Designing a minibinder against a PaaI family thioesterase

A histidine, able both to form hydrogen bonds and to offer a flat ring to its neighbours, marked the site on this target, a PaaI family thioesterase from Bacteroidota. It shared a helix with a phenylalanine, and the site continued across several loops. The starting design was a helical minibinder of 81 residues. Every structure and change in binding described here was predicted, and none was measured.

Target sequence: MIINKQESIMTNHVLEFLKTLVGKDLKSSPSPIGVWLNGTLVSIEKGKACIRYIVRKEMTNPLGTLQGGIFTTMMDDALGVAVYSLGEDKLYVTINFYVDFLESVHENDAITIEASVLRKGKSLLNVEIKAINDLNKIVAHGKSNLAVRTVDGLVLPKYEGMEKKYPGLTFQNKD

Starting binder sequence: MTFRERIIELAAAEDLSEEEILEKAREIYRDAQELVKEAIESGEFEEFQGAHERKSNVLKQIIQLLAERGFDPDEIAAVFQ

A model of the two together, with the target as the first chain:
């Protein structure tokens, strides 16, 4: 029996959950660094997250500007939420992260970081990240690529001919 | 009774028809989906992640159970509709 398209569409419960958090801080996040950053979820779509951060004194360098490493960490935090919103049972590992710091950000400033999955391939994700201040000015721009590391969630005993009979399933080899 | 216990009990069953096995597997998965929906309503990361991970594990265990019993991919896929 062929499943119609409506019945074959998997519900993205991760996205549904994230939508309930819009307007709330992320203090309950399972990510310890995400809790420390204490962003507020501004908006969420499949593959796109906007998170607002307030720069605290401990996030600044001696000149009172947001430390570049912490700035990048905020961008990575928003990227993680955007990727999570894809609702896929996959592990993604960051390959690289490029950041252009375009404007200074100071203690008590707010920035909104928009992370967008631009392309989802079989083995690679490409994400763009923008940081925007309250004057709607871009203060940082970044890109990141992530490798897909499949968590083998479908590990089946291998029987003779199973791969031919069930080509969509993954089988473990006999030791 | 936990999902794991229900799946083990189903896997050990020797007096069920193929239709009964599929039907019970669907019931287990449906119950796991319902817990995810309840956890979404809580708005709590810990509740959601717990329920979502349980559902993912239930799905994986049911696929393994049904494949070991010789169900074909279309029959297995239908359980999760």
């Amino acid at each position: 029996m062929i499943i119609n398209k409506q019945e074959s569409i998997m519900t993205n419960h991760v996205l549904e959950f994230l939508k309930t958090l819009v307007g709330k801080d992320l203090k309950s996040s399972p990510s310890p660094i995400g809790v420390w950053l204490n962003g507020t979820l501004v908006s969420i779509e499949k593959g796109k997250a906007c998170i607002r951060y307030i720069v605290r004194k401990e996030m600044t360098n001696p000149l009172g500007t947001l430390q570049g490493g912490i700035f990048t960490t905020m961008m990575d935090d928003a990227l993680g939420v955007a990727v999570y919103s894809l609702g896929e049972d996959k592990l993604y590992v960051t390959i690289n992260f490029y950041v252009d710091f375009l404007e200074s950000v100071h203690e008590n400033d707010a920035i909104t970081i928009e992370a967008s999955v631009l392309r989802k391939g079989k083995s690679l994700l490409n994400v763009e990240i923008k940081a925007i201040n309250d004057l709607n000015k871009i203060v940082a721009h970044g890109k990141s690529n992530l490798a897909v590391r499949t968590v083998d969630g479908l590990v089946l005993p291998k029987y003779e001919g199973m791969e031919k009979k069930y080509p969509g399933l993954t089988f473990q080899n006999k030791d | 009774m936990t999902f794991r216990e229900r799946i083990i009990e189903l896997a050990a069953a020797e007096d069920l028809s193929e239709e009964e096995i599929l039907e019970k597997a669907r019931e287990i998965y449906r119950d796991a989906q319902e817990l995810v929906k309840e956890a979404i309503e809580s708005g709590e990361f810990e509740e959601f992640q717990g329920a979502h991970e349980r559902k993912s594990n239930v799905l994986k265990q049911i696929i393994q159970l049904l494949a070991e019993r010789g169900f074909d991919p279309d029959e297995i896929a239908a359980v999760f509709q």

At the outset, the binder's second helix and the beginning of its third met the target around H13 and F17. The third helix ran on past the target's D89, L154 and Y159, and the fourth reached its Y166. Each mutant was built on the current lead, initially the starting design, and compared with it. All substitutions were in the binder.

In the first mutant, Q49M was predicted to render the binder much stickier toward the target. Binder position 49, in the third helix, lay against the target's P30 both before and after, and the binder's nearby F45 gained a contact with target L18. A proline ring is largely hydrocarbon, so a flexible, nonpolar methionine probably suited it better than the polar amide of glutamine. This mutant became the current lead.

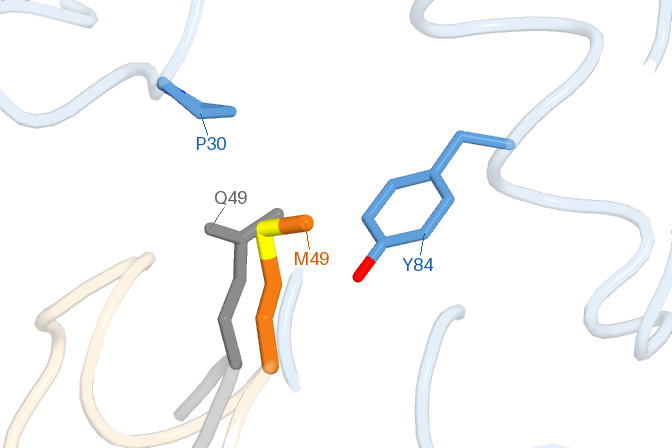
Q49M beside target P30 and Y84, with the old side chain in gray, the new one in orange and the target's residues in blue. Only one of the repeated predictions is pictured each time, with dashes for its possible hydrogen bonds; the discussion ignores those that don't recur across predictions.

For predicted binding to the target, the pair F45W and S56L was beneficial. The binder's F45 sat among target F17, L18, L21, S28, S29 and P30, and the larger tryptophan kept all of these while reaching Y84 too. Farther along the third helix, L56 rested against target D89, where serine had made a hydrogen bond. Fuller occupation of a mostly nonpolar pocket was a plausible explanation, although neither substitution was tested alone. Both were carried forward.

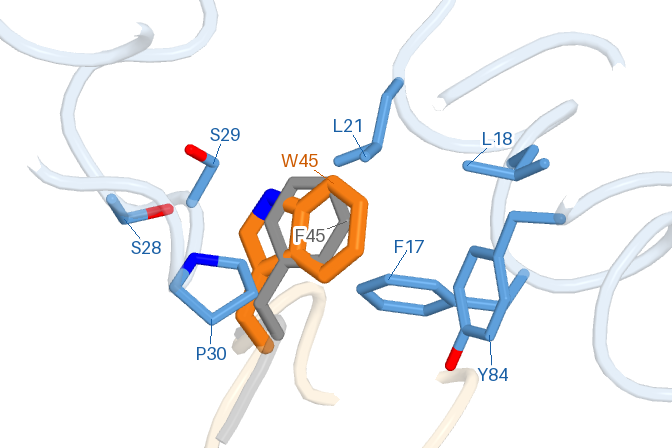
F45W among target F17, L18, L21, S28, S29, P30 and Y84.

With I40L, P73A and D74N together, the binder was expected to grip the target far worse. The mutant could not be placed reliably on the target, so its contacts were unknown. In the current lead, I40 of the second helix touched target H13, E16 and F17, while in the fourth helix P73 lay against target G161 and M162, and D74 formed a salt bridge with target K165. Asparagine lacks the charge for that bridge, but the blame could not be assigned to any one change. All three were dropped.

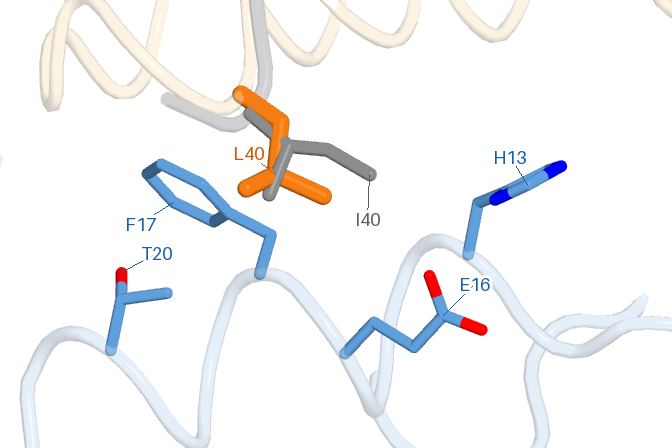
I40L with target H13, E16, F17 and T20.

Following A77E, the binder was predicted to bind more weakly. A77, in the fourth helix, had been joined to target Y166 by a backbone hydrogen bond. The glutamate formed a salt bridge with target K165 instead, and the binder's L59 and K60 picked up target Y166 and L169, respectively. These gains did not explain the decline, though an exposed salt bridge often earns little because water already satisfies both charges. Alanine stayed.

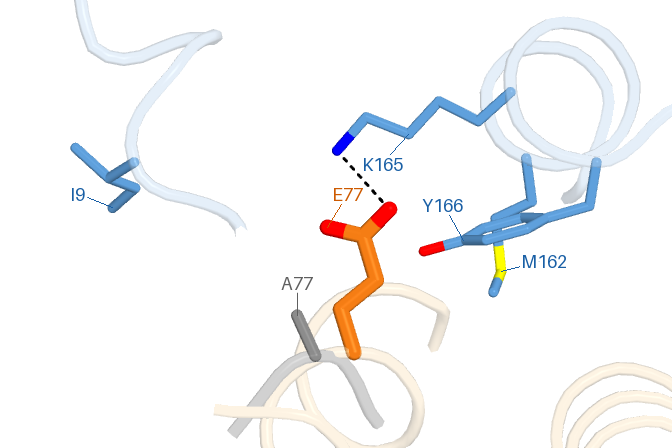
A77E with target I9, M162, K165 and Y166.

For I40S, the computed binding outlook was strongly negative. The isoleucine had covered target H13, E16 and F17, and with serine in its place no dependable bound structure emerged. Serine is small and polar, so it presumably could not supply the nonpolar surface that this face of the target helix favored. The current lead was unchanged.

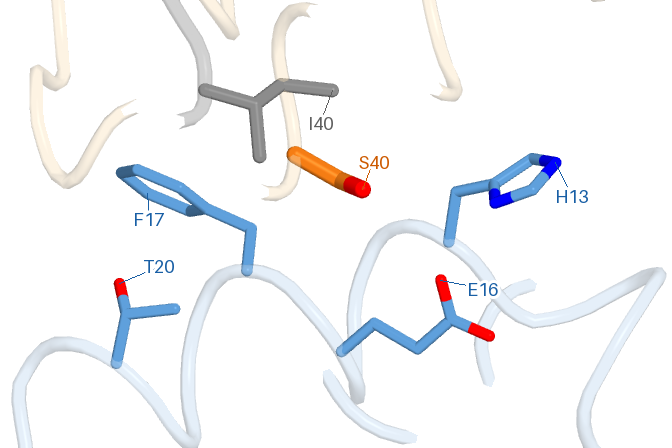
I40S with target H13, E16, F17 and T20.

In the next mutant, K55Y rendered the binder stickier in the prediction. K55, in the third helix, had both touched target H13 and hydrogen-bonded to it, whereas tyrosine kept only the side-by-side contact. Elsewhere, the binder's K60 gained target L169 and its H52 lost target V14. A rigid aromatic ring may have been a better neighbour for the histidine than a mobile lysine, even without the hydrogen bond. Y55 joined the current lead.

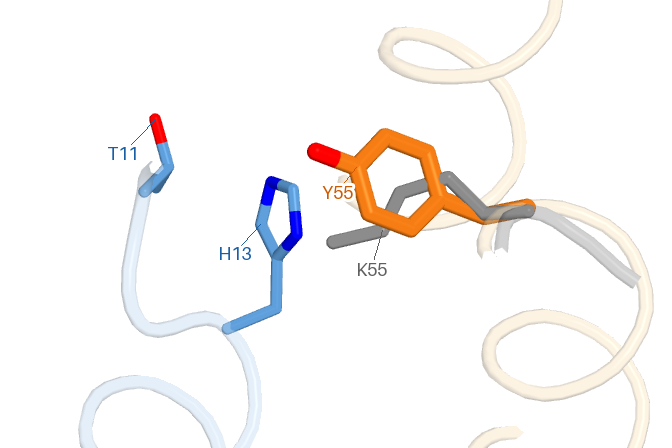
K55Y with target T11 and H13.

For modelled binding, F48Y was harmful. The binder's F48, in the third helix, lay across target H13, V14 and F17, but the tyrosine reached only F17. The added hydroxyl may have been hard to accommodate there, moving the ring away from its other partners. Phenylalanine was retained.

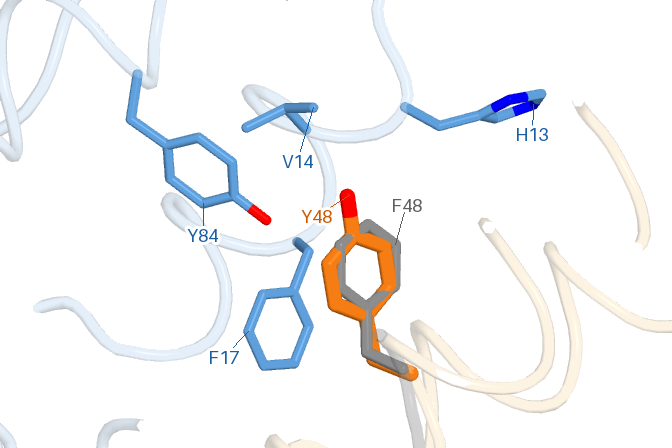
F48Y with target H13, V14, F17 and Y84.

With I40Y, the binder's predicted grip was worse. Tyrosine preserved the isoleucine's contacts with target H13, E16 and F17 and added a hydrogen bond to H13. The binder's Q33 also hydrogen-bonded to that histidine, and its K37 came to touch it. The contacts therefore did not account for the result, although such a bulky ring might have fitted awkwardly between the helices. The mutant was set aside.

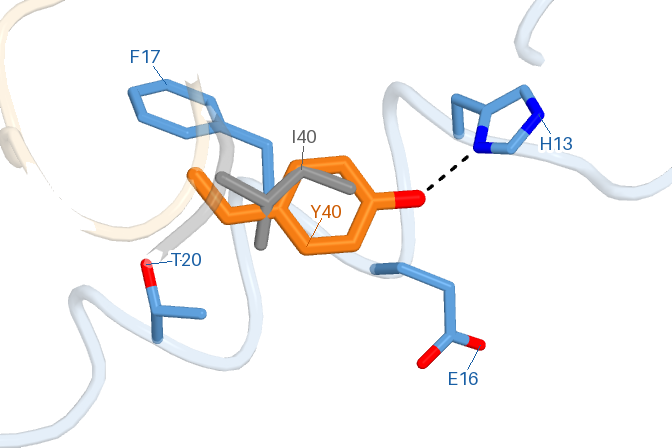
I40Y with target H13, E16, F17 and T20.

Following W45D, binding was predicted to be far weaker. The tryptophan had occupied the target pocket running from F17 and L21 to P30 and Y84, and the aspartate mutant had no trustworthy placement on the target. A short, charged side chain would leave most of that space empty and would be costly to bury among nonpolar groups. W45 remained.

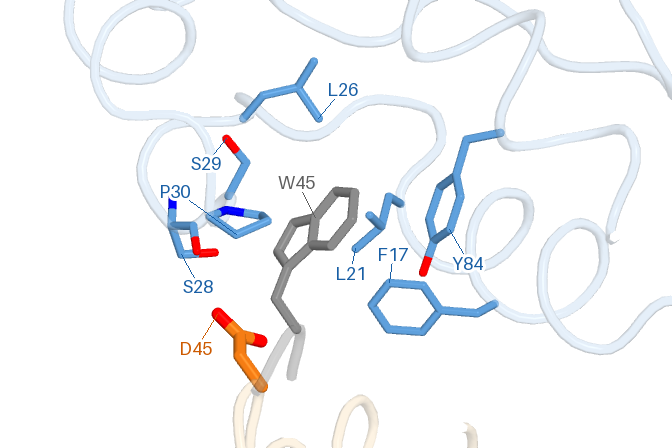
W45D, laid onto the earlier design's pose, with target F17, L21, L26, S28, S29, P30 and Y84.

For Q33D, I40V and Q61M together, the predicted binding outlook was positive. In the second helix, Q33 had only grazed target T11 and H13, whereas D33 hydrogen-bonded to H13. Valine at position 40 gave up that histidine but kept target E16 and F17. In the third helix, M61 settled against target L154, which glutamine had scarcely reached. The binder's K37 also gained target H13, its H52 regained V14, and its K60 hydrogen-bonded to the backbone of L154. An acceptor for the histidine and a nonpolar partner for the leucine both made chemical sense, but their contributions could not be separated. All three substitutions entered the current lead.

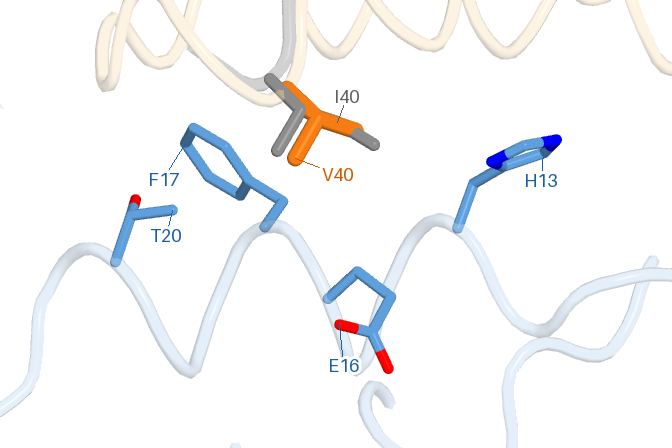
I40V with target H13, E16, F17 and T20.

In the following mutant, W45G with A77L was computed to leave the binder far less sticky. Glycine reduced the tryptophan's broad contact to a faint brush with target F17 and S28. At position 77, where alanine now touched target K165, leucine met L156, Y166 and L169. The whole binder shifted, and its K60 lost target L156, L169 and the hydrogen bond to L154, despite some new contacts along the third helix. Given the result for W45D, the emptied pocket was the likelier cause, but A77L was never tested separately. Neither was kept.

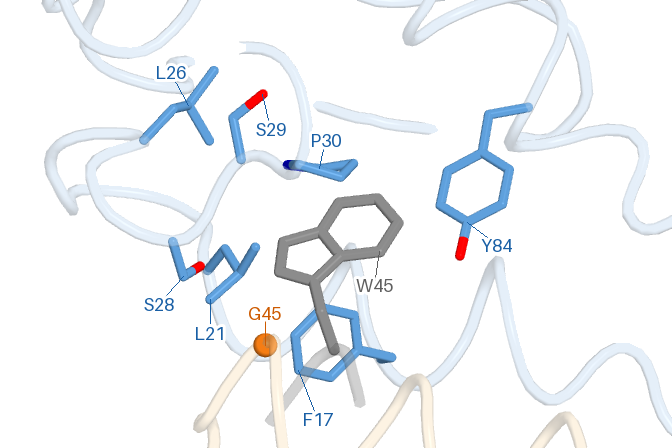
W45G with target F17, L21, L26, S28, S29, P30 and Y84.

The substitution F48L was predicted to be harmful to binding. Leucine held target V14 and F17 but lost H13, which the binder's V40 picked up. The binder's H52 reached target G87, and its E53 came near the similarly charged target D152, a possible source of repulsion. Both replacements for F48 had lost the histidine, suggesting that phenylalanine had the best shape of the three for spanning this patch. F48 stayed in place.

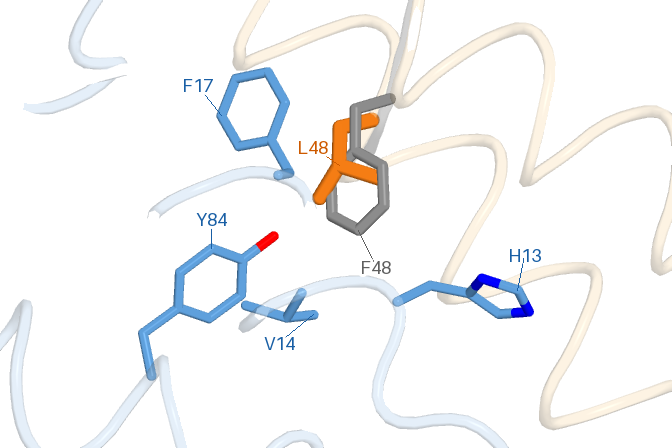
F48L with target H13, V14, F17 and Y84.

With H52Y, N57D and A67G, all in the third helix, the binder was expected to grip about the same. Y52 added target H13 to the existing contact with V14, and position 57 remained at the fringe of target L154. Glycine largely gave up the alanine's contact with target Y159, and the binder's K60 lost target L169. Gains and losses may have cancelled, or each may have mattered little. The current lead stood.

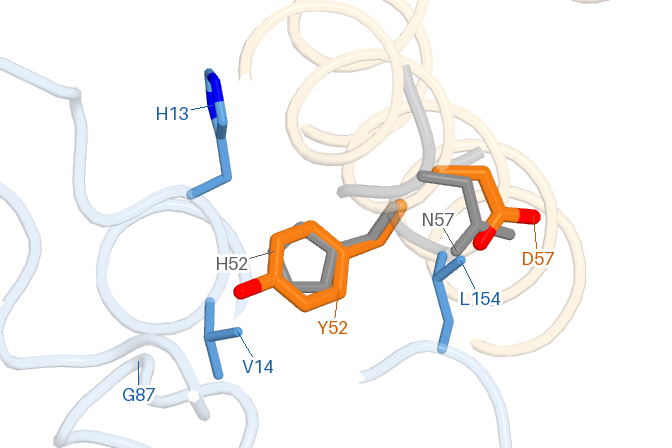
H52Y and N57D with target H13, V14, G87 and L154.

Following Q64V, the binder was predicted to bind about as strongly as before. Q64, in the third helix, by then only skimmed target L154, L156, P157 and Y159. Valine made firmer contact with L154, but the binder's K60 lost its hydrogen bond to that residue's backbone, perhaps offsetting the gain. The substitution was not adopted.

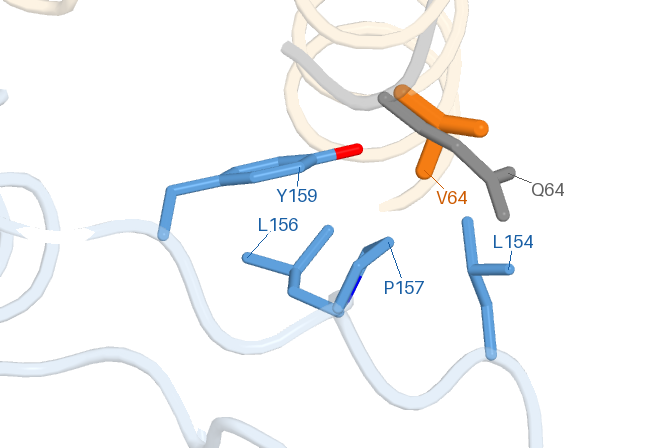
Q64V with target L154, L156, P157 and Y159.

For F80Y, the computed binding outlook was neutral. Either ring lay against target Y166 from the binder's fourth helix, and the hydroxyl found no new partner, which probably explained why it mattered so little. F80 was left as it was.

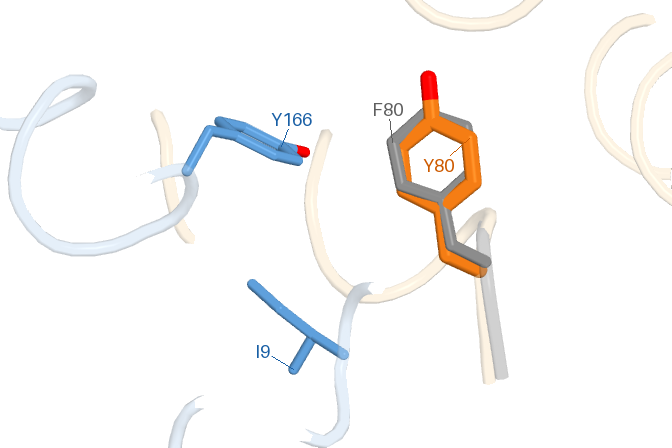
F80Y with target I9 and Y166.

The best design overall carried Q33D, I40V, F45W, Q49M, K55Y, S56L and Q61M. It was predicted to bind far better than the starting design, and its interface was modelled with confidence.

Final binder sequence: MTFRERIIELAAAEDLSEEEILEKAREIYRDADELVKEAVESGEWEEFMGAHERYLNVLKMIIQLLAERGFDPDEIAAVFQ

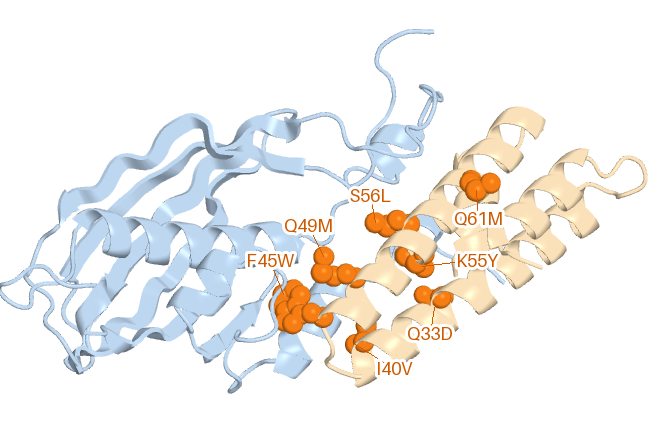
The whole final complex, with the target in pale blue, the binder in pale orange and the side chains that differ from the start as orange spheres.

Above all, the predictions favored nonpolar coverage of the target around F17 and P30. That meant a large aromatic at binder position 45, phenylalanine at 48, methionine at 49 and a compact, branched hydrophobic residue at 40. Target H13 was well served by tyrosine at binder position 55, with aspartate at 33 as a hydrogen-bond partner. Farther along, the favored design set L56 and K60 against target D89, M61 against target L154, and D74 opposite target K165, although these were not tested individually. The changes tried at binder positions 64 and 80 made little difference.

The predictions argued against a small or charged residue at binder position 45, serine or tyrosine at 40, tyrosine or leucine at 48, and glutamate at 77. An extra hydrogen bond or salt bridge did not by itself improve predicted binding, and the better guide was how well a side chain's shape and nonpolar surface matched the patch of target facing it.